# Side-chain swaps in a minibinder for a hemerythrin domain-containing protein

The target is a hemerythrin domain-containing protein from the Telluria group.

Target sequence: MTTLHEYLADEHRACDAHYLQAEAHIADRDWEAACDAFGRFACALEQHLRGEEALLFPAMEKVLGSGAGPTAVMRMEHQHIRVLVQRMADAIDAHDANACFDHADSLRILMHQHNLKEENVLYPTALHLLGASAQPLLEQLRRQWEQPVGEAA

Starting binder: MTAEELAEALEELFMGLEEEEAFKAQILIFSFLEEVGKKPNFTLEDALETLEKGREKYRDFWIEEKGASEEEIDEGIEEAKEFLEELFNQ

Structure prediction before any mutation:
């Protein structure tokens, strides 16, 4: 049985797979394929972030009784990630490989650190805090992940 | 140290997390997440007692969900103690 922690880490791996495809196409200067692959990455990532912001973080904050602490850090980092994603999308549209590589370095570091915090601290904390409520939340997250693009929280 | 200062220090550890420190950070956050709001101030002795209570409370979780060995838990607790000792000696 997949735990909440394992499921969300799998969403990270799915996003990573799209990102790696985009980097490979940028390296080949295949801008049409790079745009397509990066678009899939950005879409999957946005679905992941929205699931956390709409479902996971509020559930944790309800138990903790506060909007501060680990979830506030993650919400702030989501904003930074979105900025870097947009910058890289713009560089791909401009066919500017040097800008893409510079932004990819920043994005890769930020995403690695963000995912490390979630997978090693935040998600285990959520599993512990939510107890029996973790399984219904996992089902909601799974349904939202599988929904068509454009449904926002 | 006030509870607020302790919570801020733990938040700063979390914000700057390195992979090698991930288990230490988990131990500290688990042990203090619910406890920091229960009293306005912590001495080092209070913090170390809170950490030890967390060890007992969460030991089975770390074994079952993280797959940690007893040795890994002991090492993580020692690193968490060192973090608290350094924090309170500032």
């Amino acid at each position: 049985m997949t735990t909440l922690h394992e499921y969300l880490a799998d969403e990270h791996r799915a996003c990573d797979a799209h990102y790696l495809q985009a980097e490979a196409h940028i390296a080949d200067r295949d801008w049409e394929a790079a745009c397509d692959a990066f678009g899939r990455f950005a879409c999957a990532l946005e679905q992941h972030l929205r699931g956390e912001e709409a479902l996971l973080f509020p559930a944790m904050e309800k138990v903790l009784g506060s909007g501060a602490g680990p979830t506030a850090v993650m919400r702030m980092e989501h904003q930074h990630i979105r900025v870097l994603v947009q910058r890289m999308a713009d560089a791909i549209d401009a066919h500017d490989a040097n800008a893409c590589f510079d932004h990819a370095d920043s994005l890769r570091i930020l995403m690695h650190q963000h995912n490390l915090k979630e997978e090693n601290v935040l998600y285990p904390t959520a599993l512990h805090l939510l107890g029996a409520s973790a399984q219904p939340l996992l089902e909601q997250l799974r349904r939202q992940w599988e929904q068509p693009v454009g449904e926002a929280a | 140290m006030t509870a607020e200062e302790l919570a801020e220090a733990l938040e700063e550890l979390f914000m700057g997390l390195e992979e090698e420190e991930a288990f230490k950070a988990q131990i500290l956050i688990f042990s203090f997440l619910e406890e920091v709001g229960k009293k306005p101030n912590f001495t080092l002795e209070d913090a170390l007692e809170t950490l030890e209570k967390g060890r007992e409370k969460y030991r089975d979780f770390w074994i079952e969900e993280k797959g940690a060995s007893e040795e890994e838990i002991d090492e993580g607790i020692e690193e968490a103690k060192e973090f608290l000792e350094e924090l309170f000696n500032q």

All structures and changes in binding reported here are computed predictions, not measurements.

## Design 1: Glu19Asn

The modeled complex suggests that Glu19Asn loosens binding relative to the starting binder. Glu19, in the binder's second helix, rests against target Leu116; with asparagine there, no reliable placement on the target emerges. The shorter side chain may reach the leucine poorly, or the lost charge may matter. The starting binder remains the incumbent.

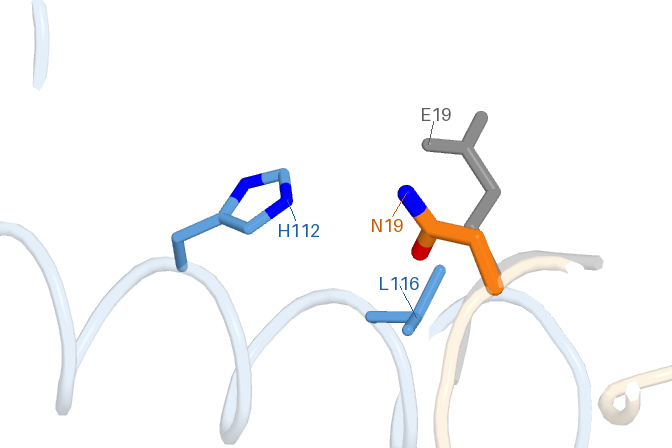
Glu19Asn beside target His112 and Leu116, with the old side chain gray, the new one orange and target residues blue. Dashes in these pictures mark polar contacts in a single prediction; some don't hold up in repeat predictions, and the text doesn't count them.

## Design 2: Phe30Ile

The Phe30Ile variant is predicted to bind tighter than the incumbent. In the second helix, phenylalanine lies against target Pro124 and Thr125, whereas isoleucine meets Thr125 and His128. Binder Gln26 loses its hydrogen bond to the backbone of target Asn120, yet the design still improves, perhaps because a compact, branched hydrocarbon fits this helical surface better than a ring. Ile30 is carried forward.

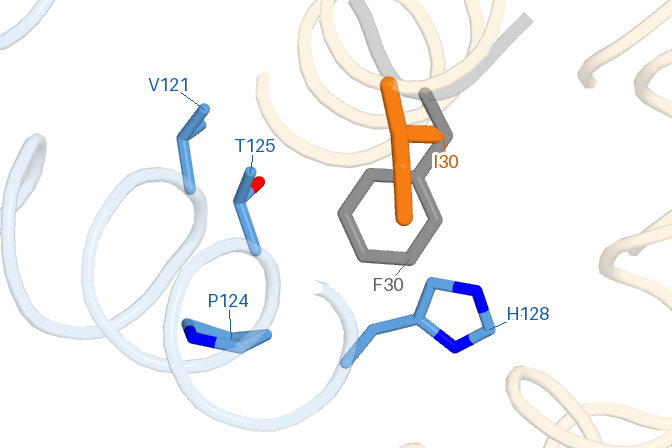
Phe30Ile with target Val121, Pro124, Thr125 and His128.

## Design 3: Gly37Lys

Gly37Lys seems to matter little for predicted binding. Glycine, late in the second helix, has no lasting contact with the target. Lysine reaches across to hydrogen-bond with target Ser66 and the backbone of Leu64. Such bonds may earn little because water offers similar partners. The incumbent stays.

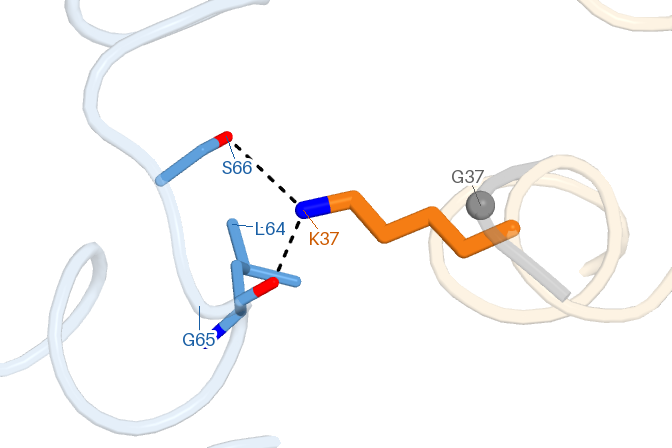
Gly37Lys with target Leu64, Gly65 and Ser66.

## Design 4: Met15Ala + Gln26Leu + Gly37Lys + Tyr58Asp

Against the incumbent, Met15Ala + Gln26Leu + Gly37Lys + Tyr58Asp is predicted to give a far better binder. Ala15, in the first helix, preserves methionine's contact with target Val73 and its backbone hydrogen bond to Lys117. Leu26 extends glutamine's contact with target Val121 to include Pro124. Lys37 touches target Leu64 and bonds to its backbone. In the third helix, Asp58 stays against target His128 as tyrosine did, and adds a hydrogen bond. Binder Phe14 also gains target Leu122.

More nonpolar coverage and a polar partner for the histidine are plausible reasons, but no swap can take the credit, and Gly37Lys made little difference alone. All four are carried forward.

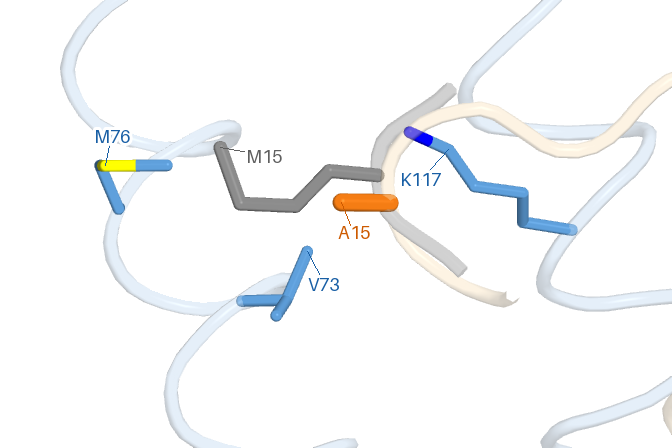
Met15Ala with target Val73, Met76 and Lys117.

## Design 5: Glu11Gly + Glu19Asn + Lys37Gly + Phe61Glu

With Glu11Gly + Glu19Asn + Lys37Gly + Phe61Glu, predicted binding heads sharply downward, and the binder has no dependable position. In the incumbent, these side chains touch target Val73, Leu116, Leu64 and the Pro124, Leu127 and His128 patch, respectively. Glycines remove side chains and can weaken helices, while Glu61 brings charge to a largely nonpolar spot. Glu19Asn was already unfavorable alone, though its share here is unknown. Nothing is kept.

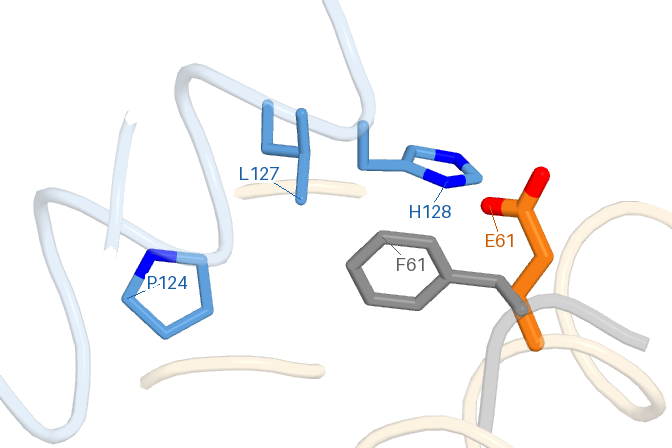
Phe61Glu with target Pro124, Leu127 and His128.

## Design 6: Leu33His

The model suggests that Leu33His leaves binding about where it is. In the second helix, leucine touches target Leu64 and Pro70; histidine keeps Leu64 and trades Pro70 for Leu129. Contact with target Thr125 passes from binder Ile30 to Leu26. These exchanges may simply balance, and the incumbent stands.

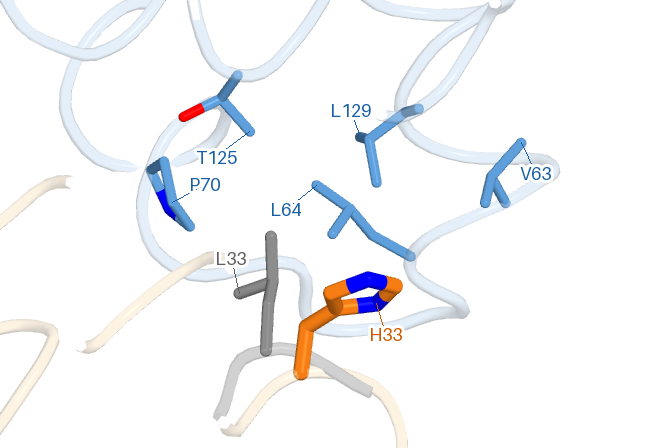
Leu33His with target Val63, Leu64, Pro70, Thr125 and Leu129.

## Design 7: Phe14Tyr + Glu18His + Ala22Pro + Leu26Val

The Phe14Tyr + Glu18His + Ala22Pro + Leu26Val variant is expected to bind much more weakly than the incumbent. Tyr14, in the first helix, retains most of phenylalanine's contacts and bonds to the backbone of target Lys117, but loses Leu122. His18, in a loop, only grazes target Gln113. Pro22 still touches target Asn120, and the shorter Val26 loses Pro124.

Elsewhere, binder Leu17 leaves target Leu116, while Ile29 gains target Pro70 and Lys66 bonds to the backbone of target Asn120. A hydroxyl in a greasy pocket, a proline in a helix and reduced coverage could each outweigh those gains. The swaps are dropped.

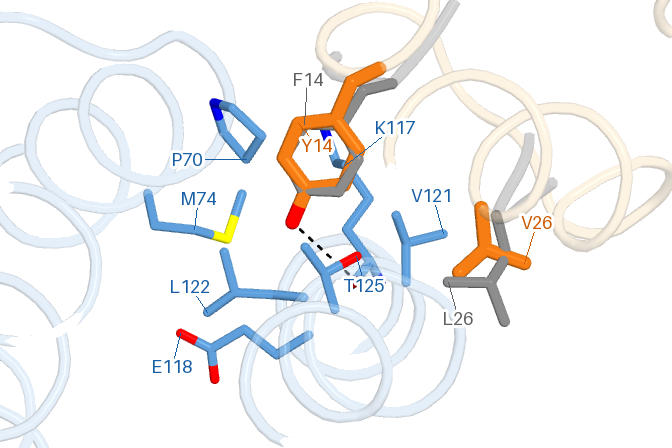
Phe14Tyr and Leu26Val with target residues including Pro70, Met74, Lys117, Val121 and Leu122.

## Design 8: Phe14Leu + Ile29Ala + Glu65Pro

Phe14Leu + Ile29Ala + Glu65Pro seems to hurt predicted binding badly, leaving no trustworthy model of the complex. Leucine may underfill the target pocket that Phe14 occupies. Alanine trims Ile29, which only brushes the target, and proline may distort the third helix where Glu65 meets target Leu127. These effects cannot be separated, and the incumbent holds.

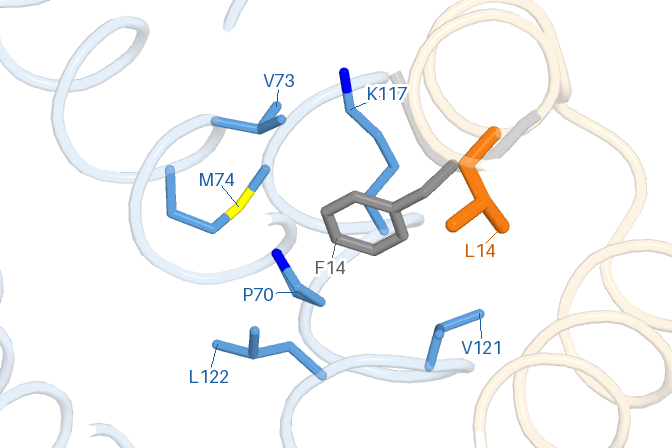
Phe14Leu, laid onto the earlier design's pose, with target Pro70, Val73, Met74, Lys117, Val121 and Leu122.

## Design 9: Phe61Met

Against the incumbent, Phe61Met is predicted to leave a poorer binder. The ring, in the third helix, covers target Pro124, Leu127 and His128, while methionine merely skims His128. Binder Asp58 also loses its contact and hydrogen bond with that histidine, and Leu33 picks up target Leu129. Being nonpolar appears insufficient here; phenylalanine's shape probably suits the patch and may steady its neighbor. Phe61 stays.

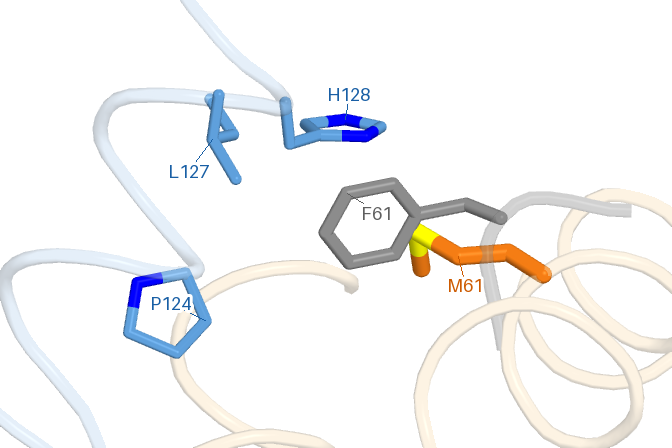
Phe61Met with target Pro124, Leu127 and His128.

## Design 10: Leu17Val + Leu33His + Val36Leu

For Leu17Val + Leu33His + Val36Leu, the direction of predicted binding is upward. Val17, in the loop after the first helix, keeps target Lys117 but gives up Leu116. His33 again exchanges target Pro70 for Leu129. Neither valine nor leucine at position 36 makes steady target contact. Binder Ala25 now reaches target Val121, and Leu26 adds Thr125.

The second helix may sit more snugly, but the contacts do not identify the cause, and Leu33His alone was about neutral. This design becomes the incumbent.

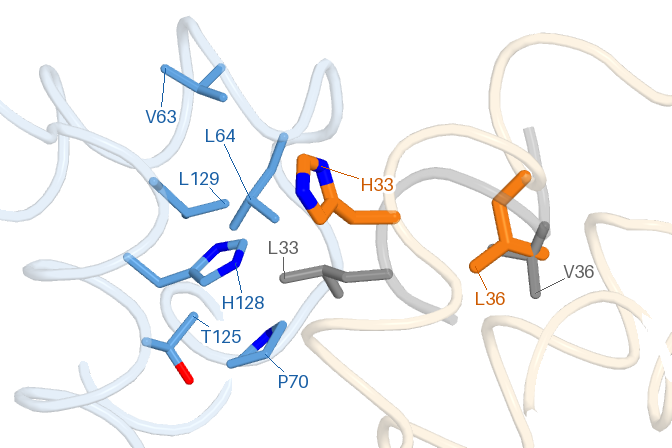
Leu33His and Val36Leu with target residues including Leu64, Pro70, Thr125 and Leu129.

## Design 11: Ile29Arg + Lys37Arg + Phe61Ser

Modeling suggests that Ile29Arg + Lys37Arg + Phe61Ser greatly loosens binding. Ile29 had touched target Pro70, Lys37 had bonded to the backbone of Val63, and Phe61 had covered the patch around Leu127. None of the replacements holds a steady contact. The binder shifts, with Phe14 losing target Leu122, Ala25 losing Val121 and His33 losing Leu64. Exchanging nonpolar side chains for polar ones is a likely contributor. The incumbent is retained.

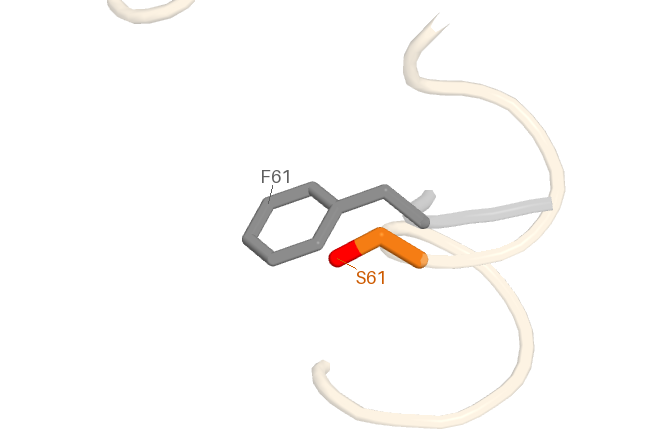
Phe61Ser, with the old binder laid onto the new pose and no target residue near enough to be drawn.

## Design 12: Glu19Arg + Ala25Phe + Asp58Glu

The Glu19Arg + Ala25Phe + Asp58Glu variant is computed to bind far more weakly than the incumbent. Each new side chain keeps its predecessor's target partner: Leu116, Val121 and His128, respectively, including the hydrogen bond to the histidine. However, the binder moves, separating Phe14 from target Leu122, Ala22 from Asn120 and Leu26 from Val121. Added bulk may wedge the surfaces apart, and the charge reversal could also contribute. None of these swaps is adopted.

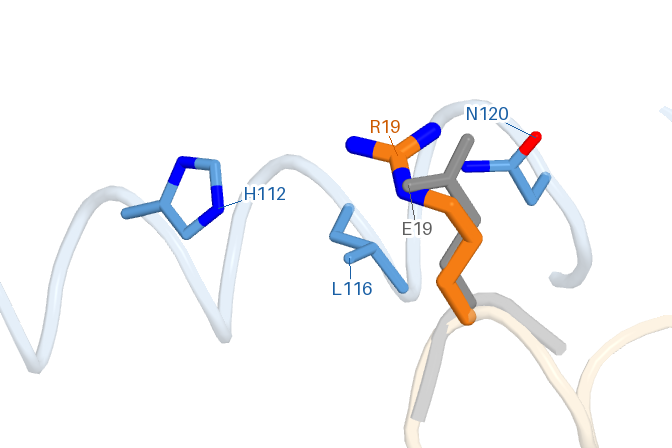
Glu19Arg with target His112, Leu116 and Asn120.

## Design 13: Phe14Met

Phe14Met appears to make little difference to predicted binding. Like phenylalanine, methionine touches target Pro70, Val73, Met74, Lys117, Val121 and Leu122. This pocket between target helices apparently needs nonpolar reach more than an aromatic ring. The incumbent keeps Phe14.

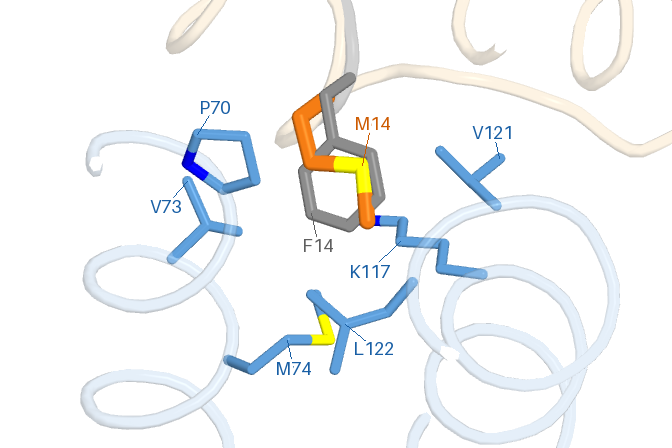
Phe14Met with target Pro70, Val73, Met74, Lys117, Val121 and Leu122.

## Design 14: Phe14Arg + Lys37Glu + Phe61Trp

Against the incumbent, Phe14Arg + Lys37Glu + Phe61Trp is predicted to make a much poorer binder, with no convincing docked arrangement. Arginine would bring charge into the nonpolar pocket beside target Lys117. Glutamate cannot donate the hydrogen bond that lysine makes to the backbone of target Val63, and tryptophan may be oversized for the Leu127 patch. Any of these could contribute, and all are discarded.

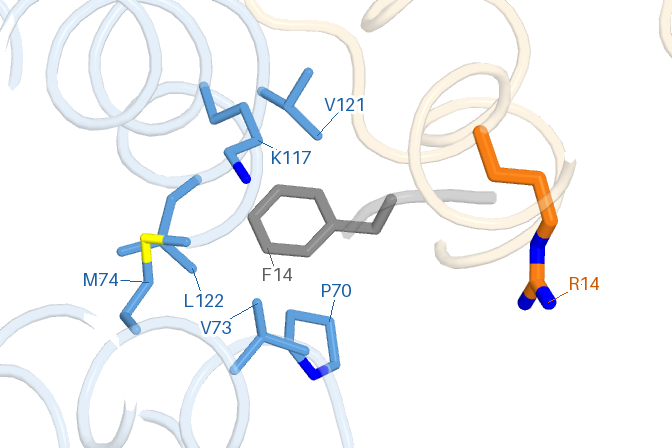
Phe14Arg, laid onto the earlier design's pose, with target Pro70, Val73, Met74, Lys117, Val121 and Leu122.

## Design 15: Glu11Asp + Val17Tyr + Leu26Val

With Glu11Asp + Val17Tyr + Leu26Val, predicted binding moves downward. Tyr17 expands from target Lys117 onto Leu116, Val121 and Asn120, hydrogen-bonding to the last. Meanwhile, binder Glu19 loses target Leu116 and Ala22 loses Asn120, so the tyrosine may only be displacing its neighbors. The shorter Asp11 keeps target Gly69 but loses Val73, and Val26 gives up Pro124 and Thr125. The incumbent remains.

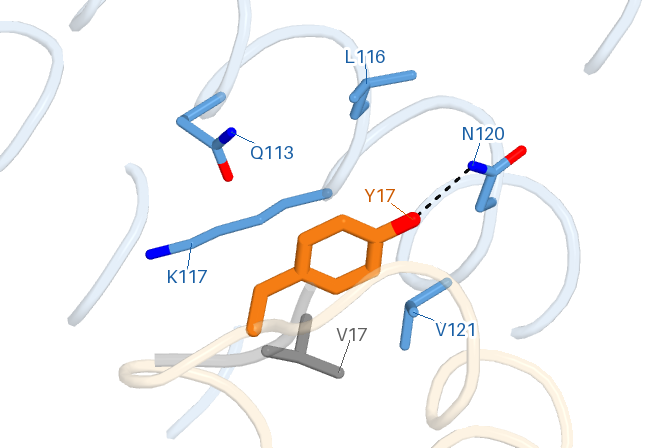
Val17Tyr with target Gln113, Leu116, Lys117, Asn120 and Val121.

## Design 16: Lys37Gln

The modeled complex suggests that Lys37Gln leaves binding essentially unchanged. Glutamine keeps the hydrogen bond to the backbone of target Val63, adds one to that of Leu64 and touches Gly65. Binder Leu36 gains a backbone hydrogen bond to target Ser66. Again, extra polar contacts at this edge seem to bring little, and Lys37 stays.

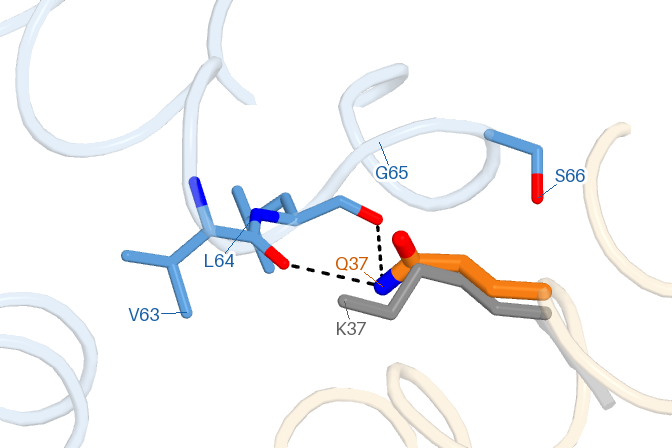
Lys37Gln with target Val63, Leu64, Gly65 and Ser66.

## What this target wants from a binder

The best overall is design 10, which carries Met15Ala + Leu17Val + Gln26Leu + Phe30Ile + Leu33His + Val36Leu + Gly37Lys + Tyr58Asp. It is predicted to bind far better than the starting binder, with a confidently modeled interface.

Final binder: MTAEELAEALEELFAGVEEEEAFKALILIISFHEELKKKPNFTLEDALETLEKGREKDRDFWIEEKGASEEEIDEGIEEAKEFLEELFNQ

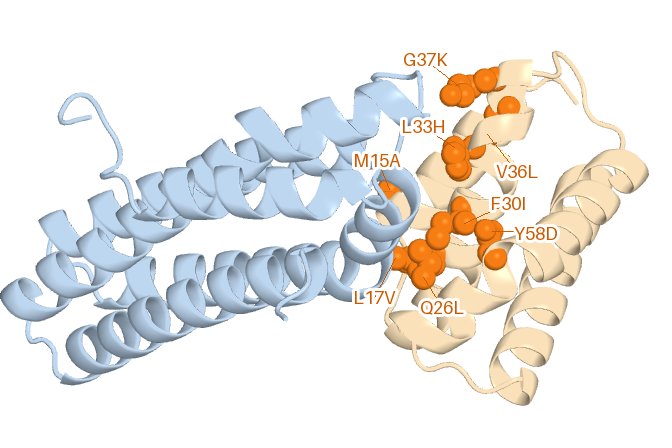
The whole final complex, with the target pale blue, the binder pale orange and side chains that differ from the start as orange spheres.

The predictions favor a large nonpolar side chain at binder position 14, phenylalanine or methionine, filling the target pocket around Met74, Val121 and Leu122. Along the second helix, they favor modest hydrocarbons facing target Pro70, Val121, Pro124 and Thr125. Ile30 is supported by a single swap, while Ala25, Leu26 and Ile29 have support only from combined changes.

At the target's Leu127 and His128 patch, the predictions favor binder Phe61, with Asp58 nearby as a plausible hydrogen-bond partner for the histidine. Glu19 is preferred to asparagine beside target Leu116, and Ala15 suffices for a backbone bond to target Lys117. Position 33 accepts leucine or histidine, and position 37 tolerates glycine, lysine or glutamine.

The predictions disfavor methionine at position 61. With less certainty, since the swaps came in groups, they also disfavor charged or small polar replacements at 14, 29 and 61, shortening Leu26, enlarging Ala25 and placing proline or glycine in the contacting helices. Preserving the close nonpolar fit appears more useful than adding hydrogen bonds around its rim.